# Tuning a minibinder against caspase-7

The surface this binder covers is mostly one face of a helix, where small alanines and a cysteine lie among a tyrosine and several charged side chains. It belongs to caspase-7 from Chelicerata, a member of a family of cysteine proteases. The binder is a 63-residue miniprotein that rests its second and third helices on this patch.

Target sequence: MADSSLNDEADARGIFGRKTKAPDVVGSVIGSLESEDYSMKYGKRGKCLIFNHKIFEPHTRLNVRNGTDADAARLYCRFRELGFEVTLFTDLKWKEVEKVLLKAGKDDYKDDSCFVCCVLSHGEQGILYAADCQYKTEKVFAPFRGDVCPSLAGKPKLFFIQACQGDRLDCGVNVKCRISSDSGDEKETLRIPTHADFLIVYSTVPGFYSWRNTTNGSWFVQSLCAALQKYAYDMDLLQLLTIVNRRVAYDFESFTPHDEEMHLKKQVPCVTSTLTKNIRFCPPSVENS

Starting binder: GYEELMALARAYMAERKAQGKEVYTPAVKAELVDKFAARFAITDLVKLYEYLWERTNGKLRDD

This is the structural model for those sequences.
């Protein structure tokens, strides 16, 4: 080798037995590759899928998720107002969920700006429940990777997950407040990572419980939908989600006086982002509504 | 069911109109869904929402 300065090395243990070739799949997006914002100028805002799981088959031994219909209704309304074509699925079995997700991953999103999927269910770390059994959370995201769904490559893919990520409880801590005081627009093919342009918002941090009021819905969805209603056109989505984190973290505390182990617990949502641009919604036009 | 939900929603909107407030706004749609979310089936809530959406965003927005 004449010049090793051009070689990249991994800061990891060696990778053995892996043989891959980059797929020759190219997406197409509107605007400059260096633009600050994802384009919302496609003919359609996009699709929003809502998987609402309320009642589970008896063999699962999973409790009814009373309050989830309030969450589903709010999400439906908020994403409809944002211009999405919203489809609501209730109490699907895993094979039905998988079929919907695989079909959605094969749709043509050429004219869509954005994709949204919401899952409202029981869960564990890395696991979600359908009506009849558990499945890996990654199954929700995998159909929309840039190499699987090239018409979404370079476009934001948003996921909102209301479910436990484990059984740990956040006891909270008291905090004392101190009172004071840019060819050129040359058309070139750019290789992008297959896992880029995802925003995955979990209602809680890994390993932790996620709270739901049986009347008002989950703390997370209540806060998310309130923030979307108030701020969706005013700021970048990540800024908006920081507000959501604060509303959940500051405004809620569990009330289970009959169960001291579960009483006075806290929650904070968890945002995972591989976004490469800002997300700023625009109001939908009459022609696009 | 849906008939009862619509009657309650119309009463709410009538009261709001009597106070000189706007009736067909995104805020009113959100308030109605929140107000009734615990009492009515999701399918009825979606029907109510789409009824209101058409009056704020659909064919009835030609004014």
């Amino acid at each position: 080798m004449a010049d090793s300065s051009l070689n990249d090395e991994a800061d990891a243990r060696g990778i053995f037995g892996r043989k891959t070739k980059a797929p020759d799949v190219v997406g197409s997006v509107i605007g400059s590759l260096e633009s600050e914002d994802y384009s919302m100028k496609y003919g359609k805002r996009g699709k929003c899928l809502i998987f609402n799981h309320k009642i589970f088959e008896p063999h699962t031994r999973l409790n009814v998720r009373n309050g989830t219909d309030a969450d589903a209704a709010r999400l439906y309304c908020r994403f409809r107002e944002l211009g999405f074509e919203v489809t609501l699925f209730t109490d699907l079995k895993w094979k039905e969920v998988e079929k919907v997700l695989l079909k959605a991953g094969k749709d043509d999103y050429k004219d869509d700006s954005c994709f949204v999927c919401c899952v409202l269910s029981h869960g564990e770390q890395g696991i979600l429940y359908a009506a009849d059994c558990q499945y890996k959370t990654e199954k929700v995201f995998a159909p929309f990777r840039g190499d699987v769904c090239p018409s979404l490559a370079g476009k934001p893919k948003l996921f909102f997950i209301q479910a436990c990520q484990g059984d740990r409880l956040d006891c909270g801590v008291n905090v004392k407040c101190r009172i004071s005081s840019d060819s050129g627009d040359e058309k070139e093919t750019l290789r992008i990572p297959t896992h880029a342009d995802f925003l995955i918002v979990y209602s809680t941090v890994p390993g932790f419980y996620s709270w739901r009021n049986t009347t008002n819905g989950s703390w997370f969805v209540q806060s998310l939908c309130a923030a979307l209603q108030k701020y969706a056109y005013d700021m970048d989505l990540l800024q908006l989600l920081t507000i959501v984190n604060r509303r959940v973290a500051y405004d809620f505390e569990s009330f289970t006086p009959h169960d001291e182990e579960m009483h006075l617990k806290k929650q904070v949502p968890c945002v995972t982002s591989t976004l490469t641009k800002n997300i700023r919604f625009c109001p939908p036009s009459v022609e696009n509504s | 069911g849906y008939e009862e939900l619509m009657a309650l929603a119309r009463a709410y909107m009538a009261e709001r109109k009597a106070q000189g407030k706007e009736v067909y706004t995104p805020a009113v749609k959100a308030e109605l869904v929140d107000k009734f979310a615990a009492r009515f089936a999701i399918t009825d809530l979606v029907k109510l929402y789409e009824y209101l959406w058409e009056r704020t965003n659909g064919k009835l927005r030609d004014d």

All structures and outcomes here are computed rather than measured, with each mutation's effect inferred from how a structure prediction model rates the interface. Each mutant is built on and compared with the baseline, the best design so far.

## P26M+V33A

Together, P26M and V33A in helix 2 are predicted to weaken binding. In the baseline, Pro26 only grazes the target's Arg78 and Glu81, while Val33 sits against its Ala73 and Cys77. The model cannot place the mutant with confidence. Trimming valine may remove useful nonpolar contact, but the methionine could also be responsible. Neither mutation is kept.

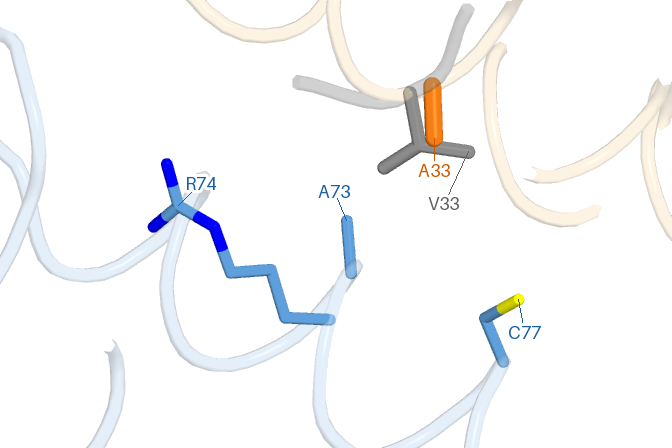
V33A beside the target's Ala73, Arg74 and Cys77, with the old side chain gray, the new one orange and target residues blue. Here and below, any dashes link polar atoms that lie close in one sampled model; only those that persist from model to model count as bonds in the text.

## W53E

W53E, in helix 3, leaves predicted binding about the same. The tryptophan lies against the target's Arg80, whereas the glutamate ends up near the like-charged Glu81 of the target. The binder's Val33 also loses touch with target Cys77. These changes look unhelpful, so the contacts do not explain the tolerance. The baseline keeps Trp53.

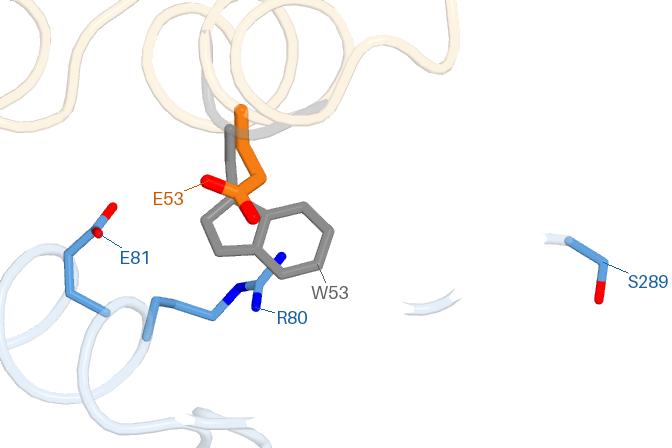
W53E with the target's Arg80 and Glu81.

## I42K+W53Q

The helix 3 pair I42K+W53Q is predicted to destabilize the complex severely. Ile42 originally nestles among the target's Asp69, Ala72, Ala73 and Leu88, and Trp53 covers its Arg80. No reliable pose emerges for the mutant. A long, charged lysine may fit poorly in a largely nonpolar spot, though its effect cannot be separated from the glutamine's. Both are dropped.

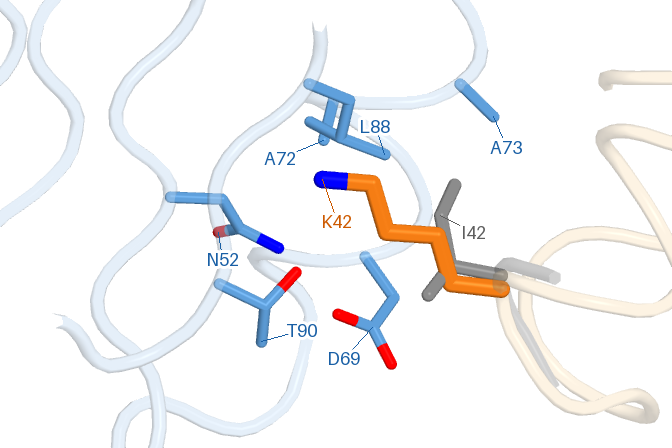
I42K laid onto the earlier pose, near the target's Asp69, Ala72, Ala73 and Leu88.

## K29N

K29N, in helix 2, is computed to be roughly neutral. Lys29 forms a salt bridge, a pairing of opposite charges, with the target's Glu81, while the shorter, uncharged asparagine makes no lasting contact. Elsewhere, the binder's Trp53 picks up target Glu81 and its Val33 loses target Ala73. The lysine's bridge appears dispensable here, but with nothing gained, the baseline stands.

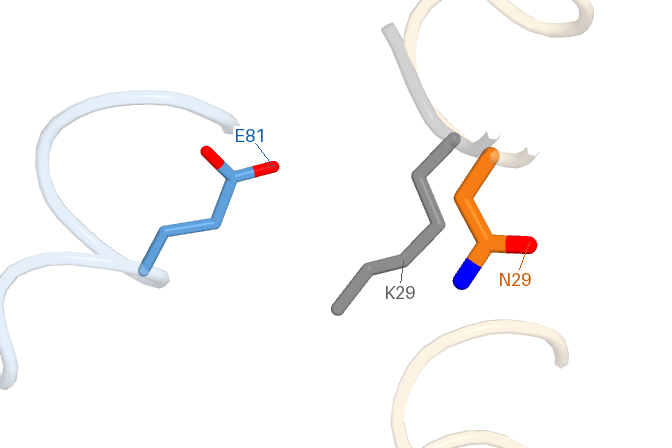
K29N opposite the target's Glu81.

## D34S+E50R

With D34S+E50R, the design is far less likely to bind, by the model. Asp34 in helix 2 pairs with the target's Arg74. Glu50 in helix 3 pairs with the target's Arg80, and both touches and hydrogen-bonds to its Tyr76.

The mutant has no dependable docked position. Removing two acids that face arginines, while adding a positive charge, plausibly spoils the electrostatic match, although each mutation's share is unknown. Both acids stay.

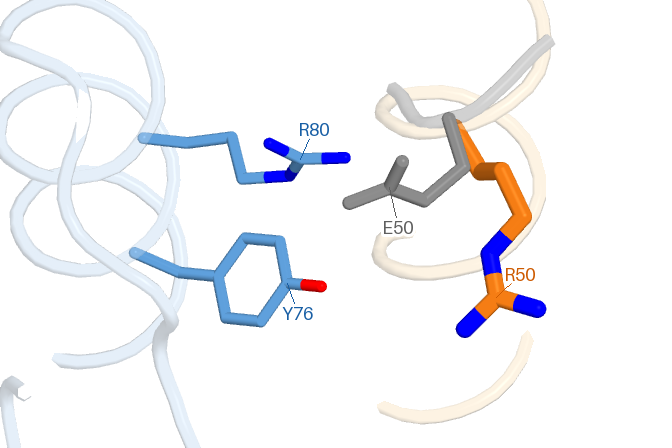
E50R superimposed on the earlier pose, with the target's Tyr76 and Arg80.

## A38N

Predicted binding hardly moves with A38N. Ala38, in helix 2, touches Thr215 in a target loop. Asparagine keeps that contact and adds a hydrogen bond to the threonine's backbone. A new hydrogen bond often just replaces one made with water, which may be why this one brings no advantage. It is not carried forward.

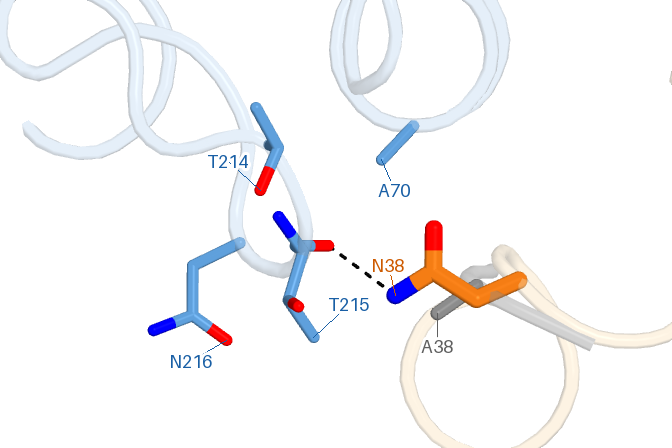
A38N near the target's Ala70, Thr214, Thr215 and Asn216.

## L45Y

L45Y is computed to be unfavorable. Leu45, in helix 3, rests on the target's Ala73, and with tyrosine in its place the binder's position becomes uncertain. An alanine lets a neighboring helix come close, so there is probably little room for a rigid ring with a polar tip. Leucine remains.

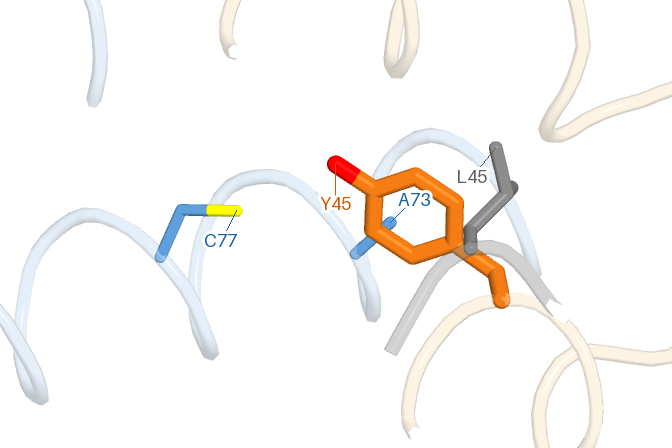
L45Y against the target's Ala73 and Cys77.

## A38T

A38T makes no appreciable difference to predicted binding. The binder's threonine touches the target's Thr215 just as alanine does, and its extra methyl and hydroxyl groups find no new partner. As with asparagine, this baseline seems to accept a somewhat larger polar residue without benefiting. Ala38 is retained.

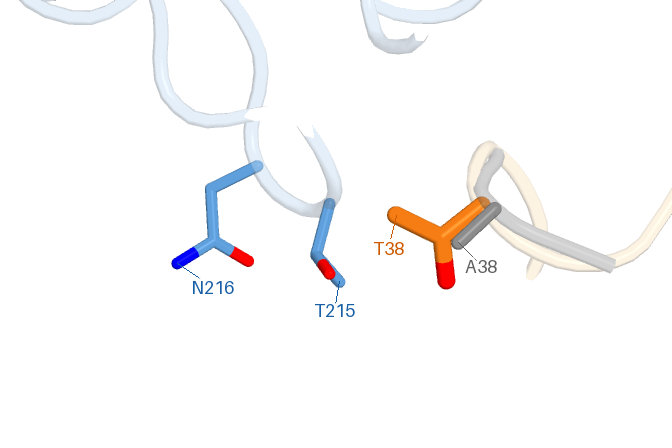
A38T beside the target's Thr215 and Asn216.

## K29R

K29R is predicted to strengthen binding. Arginine keeps the salt bridge that lysine makes to the target's Glu81, but the pose shifts, and the binder's Glu50 no longer lies snugly on target Tyr76.

Arginine reaches farther and offers more hydrogen-bond donors. Since losing the bridge with asparagine costs little, the gain may come from arginine's geometry and the adjusted pose more than from charge alone. K29R enters the baseline.

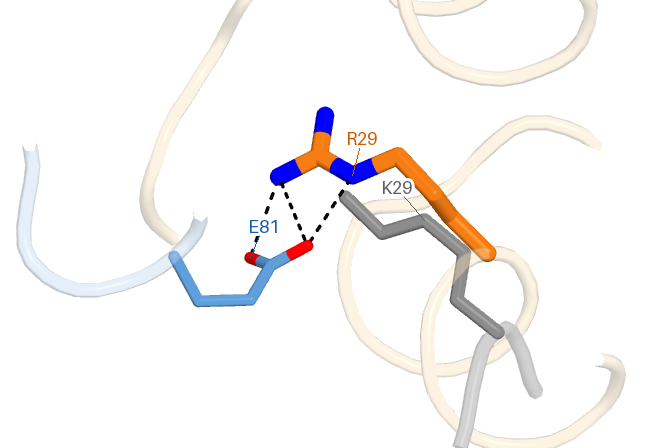
K29R facing the target's Glu81.

## P26A

Added to K29R, P26A is predicted to stabilize the complex. Proline and alanine both only skim the target's Glu81, so direct contacts do not account for the gain. Alanine generally suits helices and restricts the backbone less than proline, which might let helix 2 settle better. The baseline is now P26A+K29R.

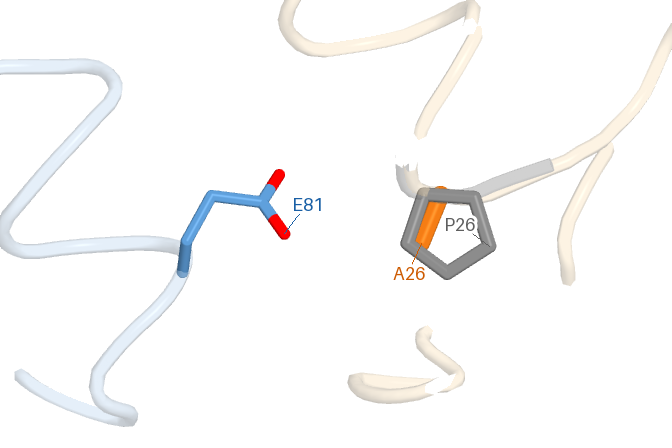
P26A near the target's Glu81.

## W53M

W53M makes the design less likely to bind, by the model. Where tryptophan leans on the target's Arg80, methionine merely brushes Arg80 and Glu81. The binder's Ala30 and Leu60 lose contact with target Glu81, and its Ala37 with target Arg74. In return, binder Tyr49 gains a hydrogen bond to the backbone of target Cys77, and binder Glu50 settles back on target Tyr76.

Glutamate is tolerated here in the starting design, so the cost may reflect the newer pose more than a strict need for tryptophan. Trp53 stays.

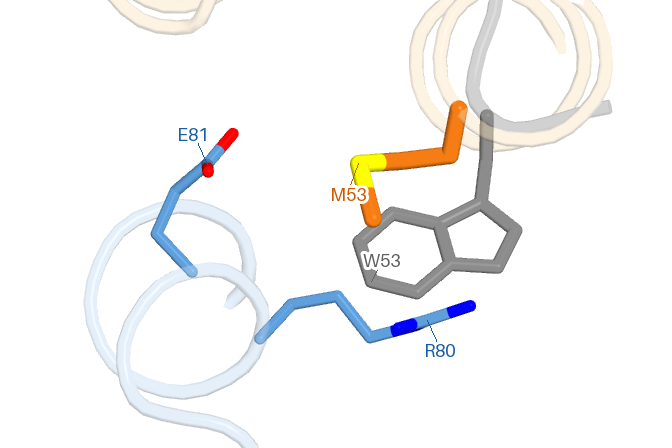
W53M alongside the target's Arg80 and Glu81.

## A30L

A30L, in helix 2, is computed to be strongly unfavorable. Ala30 touches the target's Glu81, but the leucine lands on its Ala73 and Tyr76, with the binder in a different pose. One reading is that this baseline cannot fit the extra bulk while keeping its arrangement on the target. The baseline is unchanged.

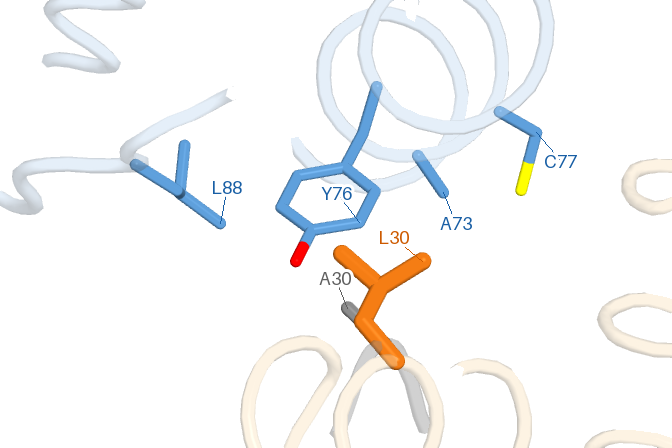
A30L with the old binder laid onto the new pose, among the target's Ala73, Tyr76, Cys77 and Leu88.

## V33A+D34N

V33A+D34N is predicted to weaken binding sharply. In the baseline, Val33 covers the target's Ala73 and Cys77, and Asp34 bridges to its Arg74. The model finds no convincing placement for the mutant. Shrinking a nonpolar side chain and neutralizing its neighbor may remove two supports from helix 2, but neither is tested alone. The pair is discarded.

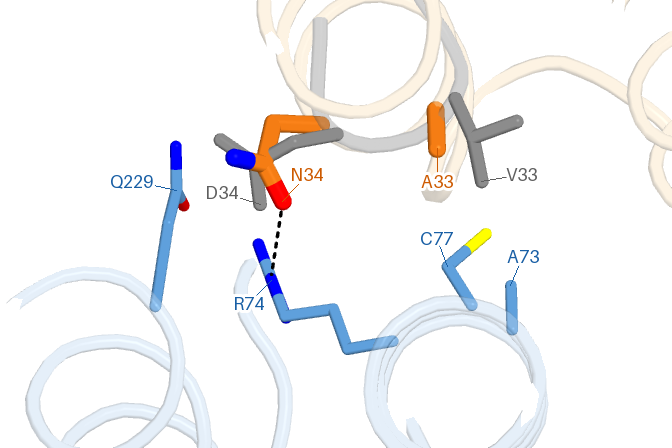
V33A+D34N with the target's Ala73, Arg74, Cys77 and Gln229.

## A38S

A38S is predicted to destabilize the complex greatly. Serine still touches the target's Thr215, as alanine does, and the differences lie elsewhere. The binder's Ala30 loses target Glu81, its loop residue Leu60 loses target Glu81 and Pro284, and its Glu50 gains packing against target Tyr76. The local contacts do not explain so large an effect, especially as asparagine and threonine are tolerated in the starting design. Alanine is kept.

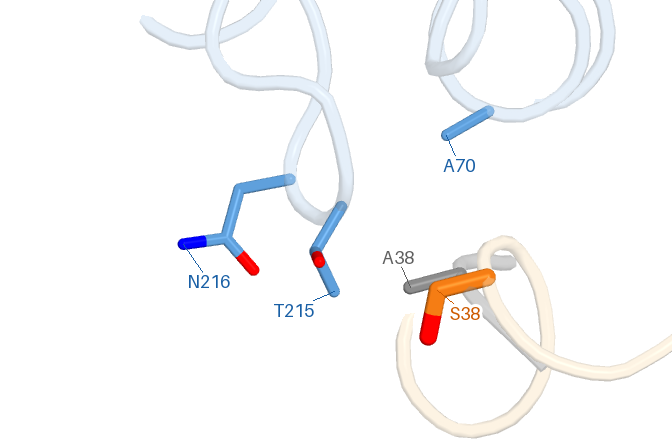
A38S near the target's Ala70, Thr215 and Asn216.

## A30L+I42A

The combination A30L+I42A is computed to be favorable. Leu30 keeps alanine's contact with the target's Glu81 and also reaches its Cys77. Ala42 gives up isoleucine's contacts with the target's Ala72, Ala73 and Leu88, but stays against its Asp69 and now hydrogen-bonds to it through the binder's backbone. Binder Asp34 gains a second salt bridge, to target Arg78, and binder Glu50 rests on target Tyr76 again, while binder Ala37 leaves target Arg74.

A30L alone is strongly unfavorable in the model on this same baseline, so I42A changes how the leucine is received. Perhaps less bulk on helix 3 lets the binder seat more bulk on helix 2. Whether I42A would help alone is unknown. Both join the baseline.

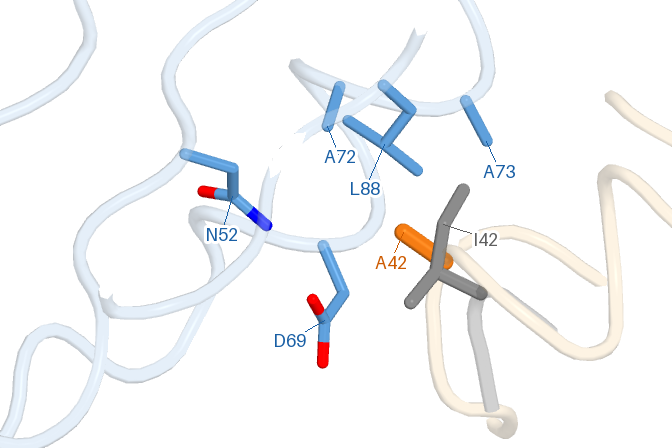
I42A among the target's Asp69, Ala72, Ala73 and Leu88.

## A38S with Leu30 and Ala42 in place

On this baseline, A38S leaves predicted binding essentially unchanged. Serine again preserves the contact with the target's Thr215, and the binder's Leu60 again loses target Glu81 and Pro284. This time, binder position 30 holds on to the target, which may make the interface more forgiving. The serine is not adopted.

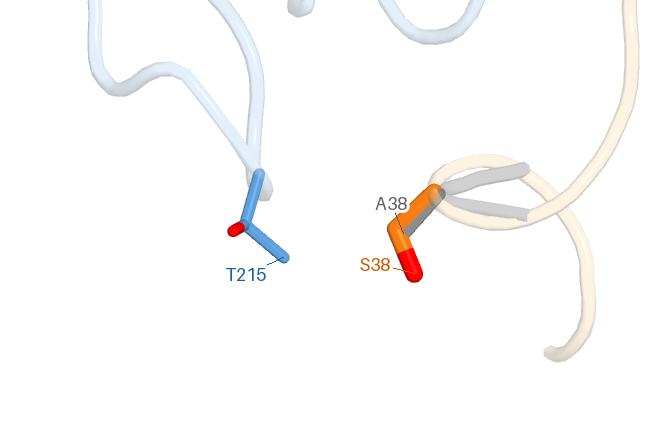
A38S next to the target's Thr215.

## The resulting design

The best design carries P26A+K29R+A30L+I42A. By the model, it is far more likely to bind than the starting sequence, and its interface is predicted with confidence.

Final binder: GYEELMALARAYMAERKAQGKEVYTAAVRLELVDKFAARFAATDLVKLYEYLWERTNGKLRDD

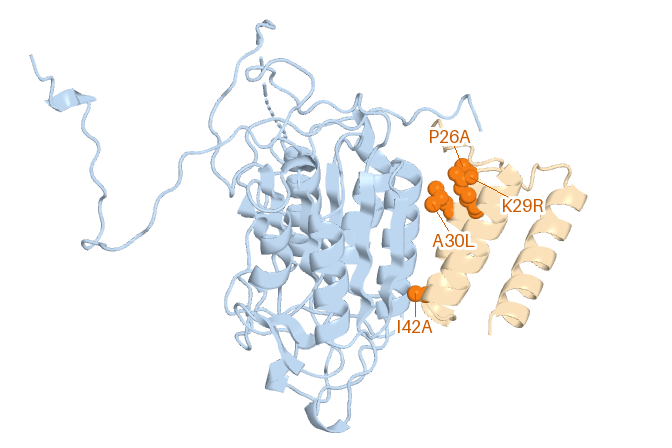
The final complex, with the target pale blue, the binder pale orange and side chains that differ from the start as orange spheres.

## What this target wants from a binder

The predictions favor a closely fitted nonpolar center. The binder's Leu30, Val33 and Leu45 cover the target's Ala73 and Cys77, with Val46 and Tyr49 on its Tyr76. Size seems to matter across both helices: leucine at binder position 30 is favored only alongside alanine at 42. Alanine is also preferred to proline at 26, despite making little contact.

Around that center, the favored design matches the target's charges. Its Arg29 pairs with target Glu81, which also takes a hydrogen bond from binder Tyr49. Its Asp34 meets target Arg74 and Arg78, and its Glu50 meets target Arg80. At the edges, the binder's Ala38 and Trp53 are the safest choices, since replacements are neutral or unfavorable depending on the mutant and baseline.

The predictions argue against tyrosine at binder position 45 and against Leu30 while Ile42 remains. On the less direct evidence of double mutants, they also discourage shrinking Val33, placing lysine at 42, and removing the acids that face the target's arginines.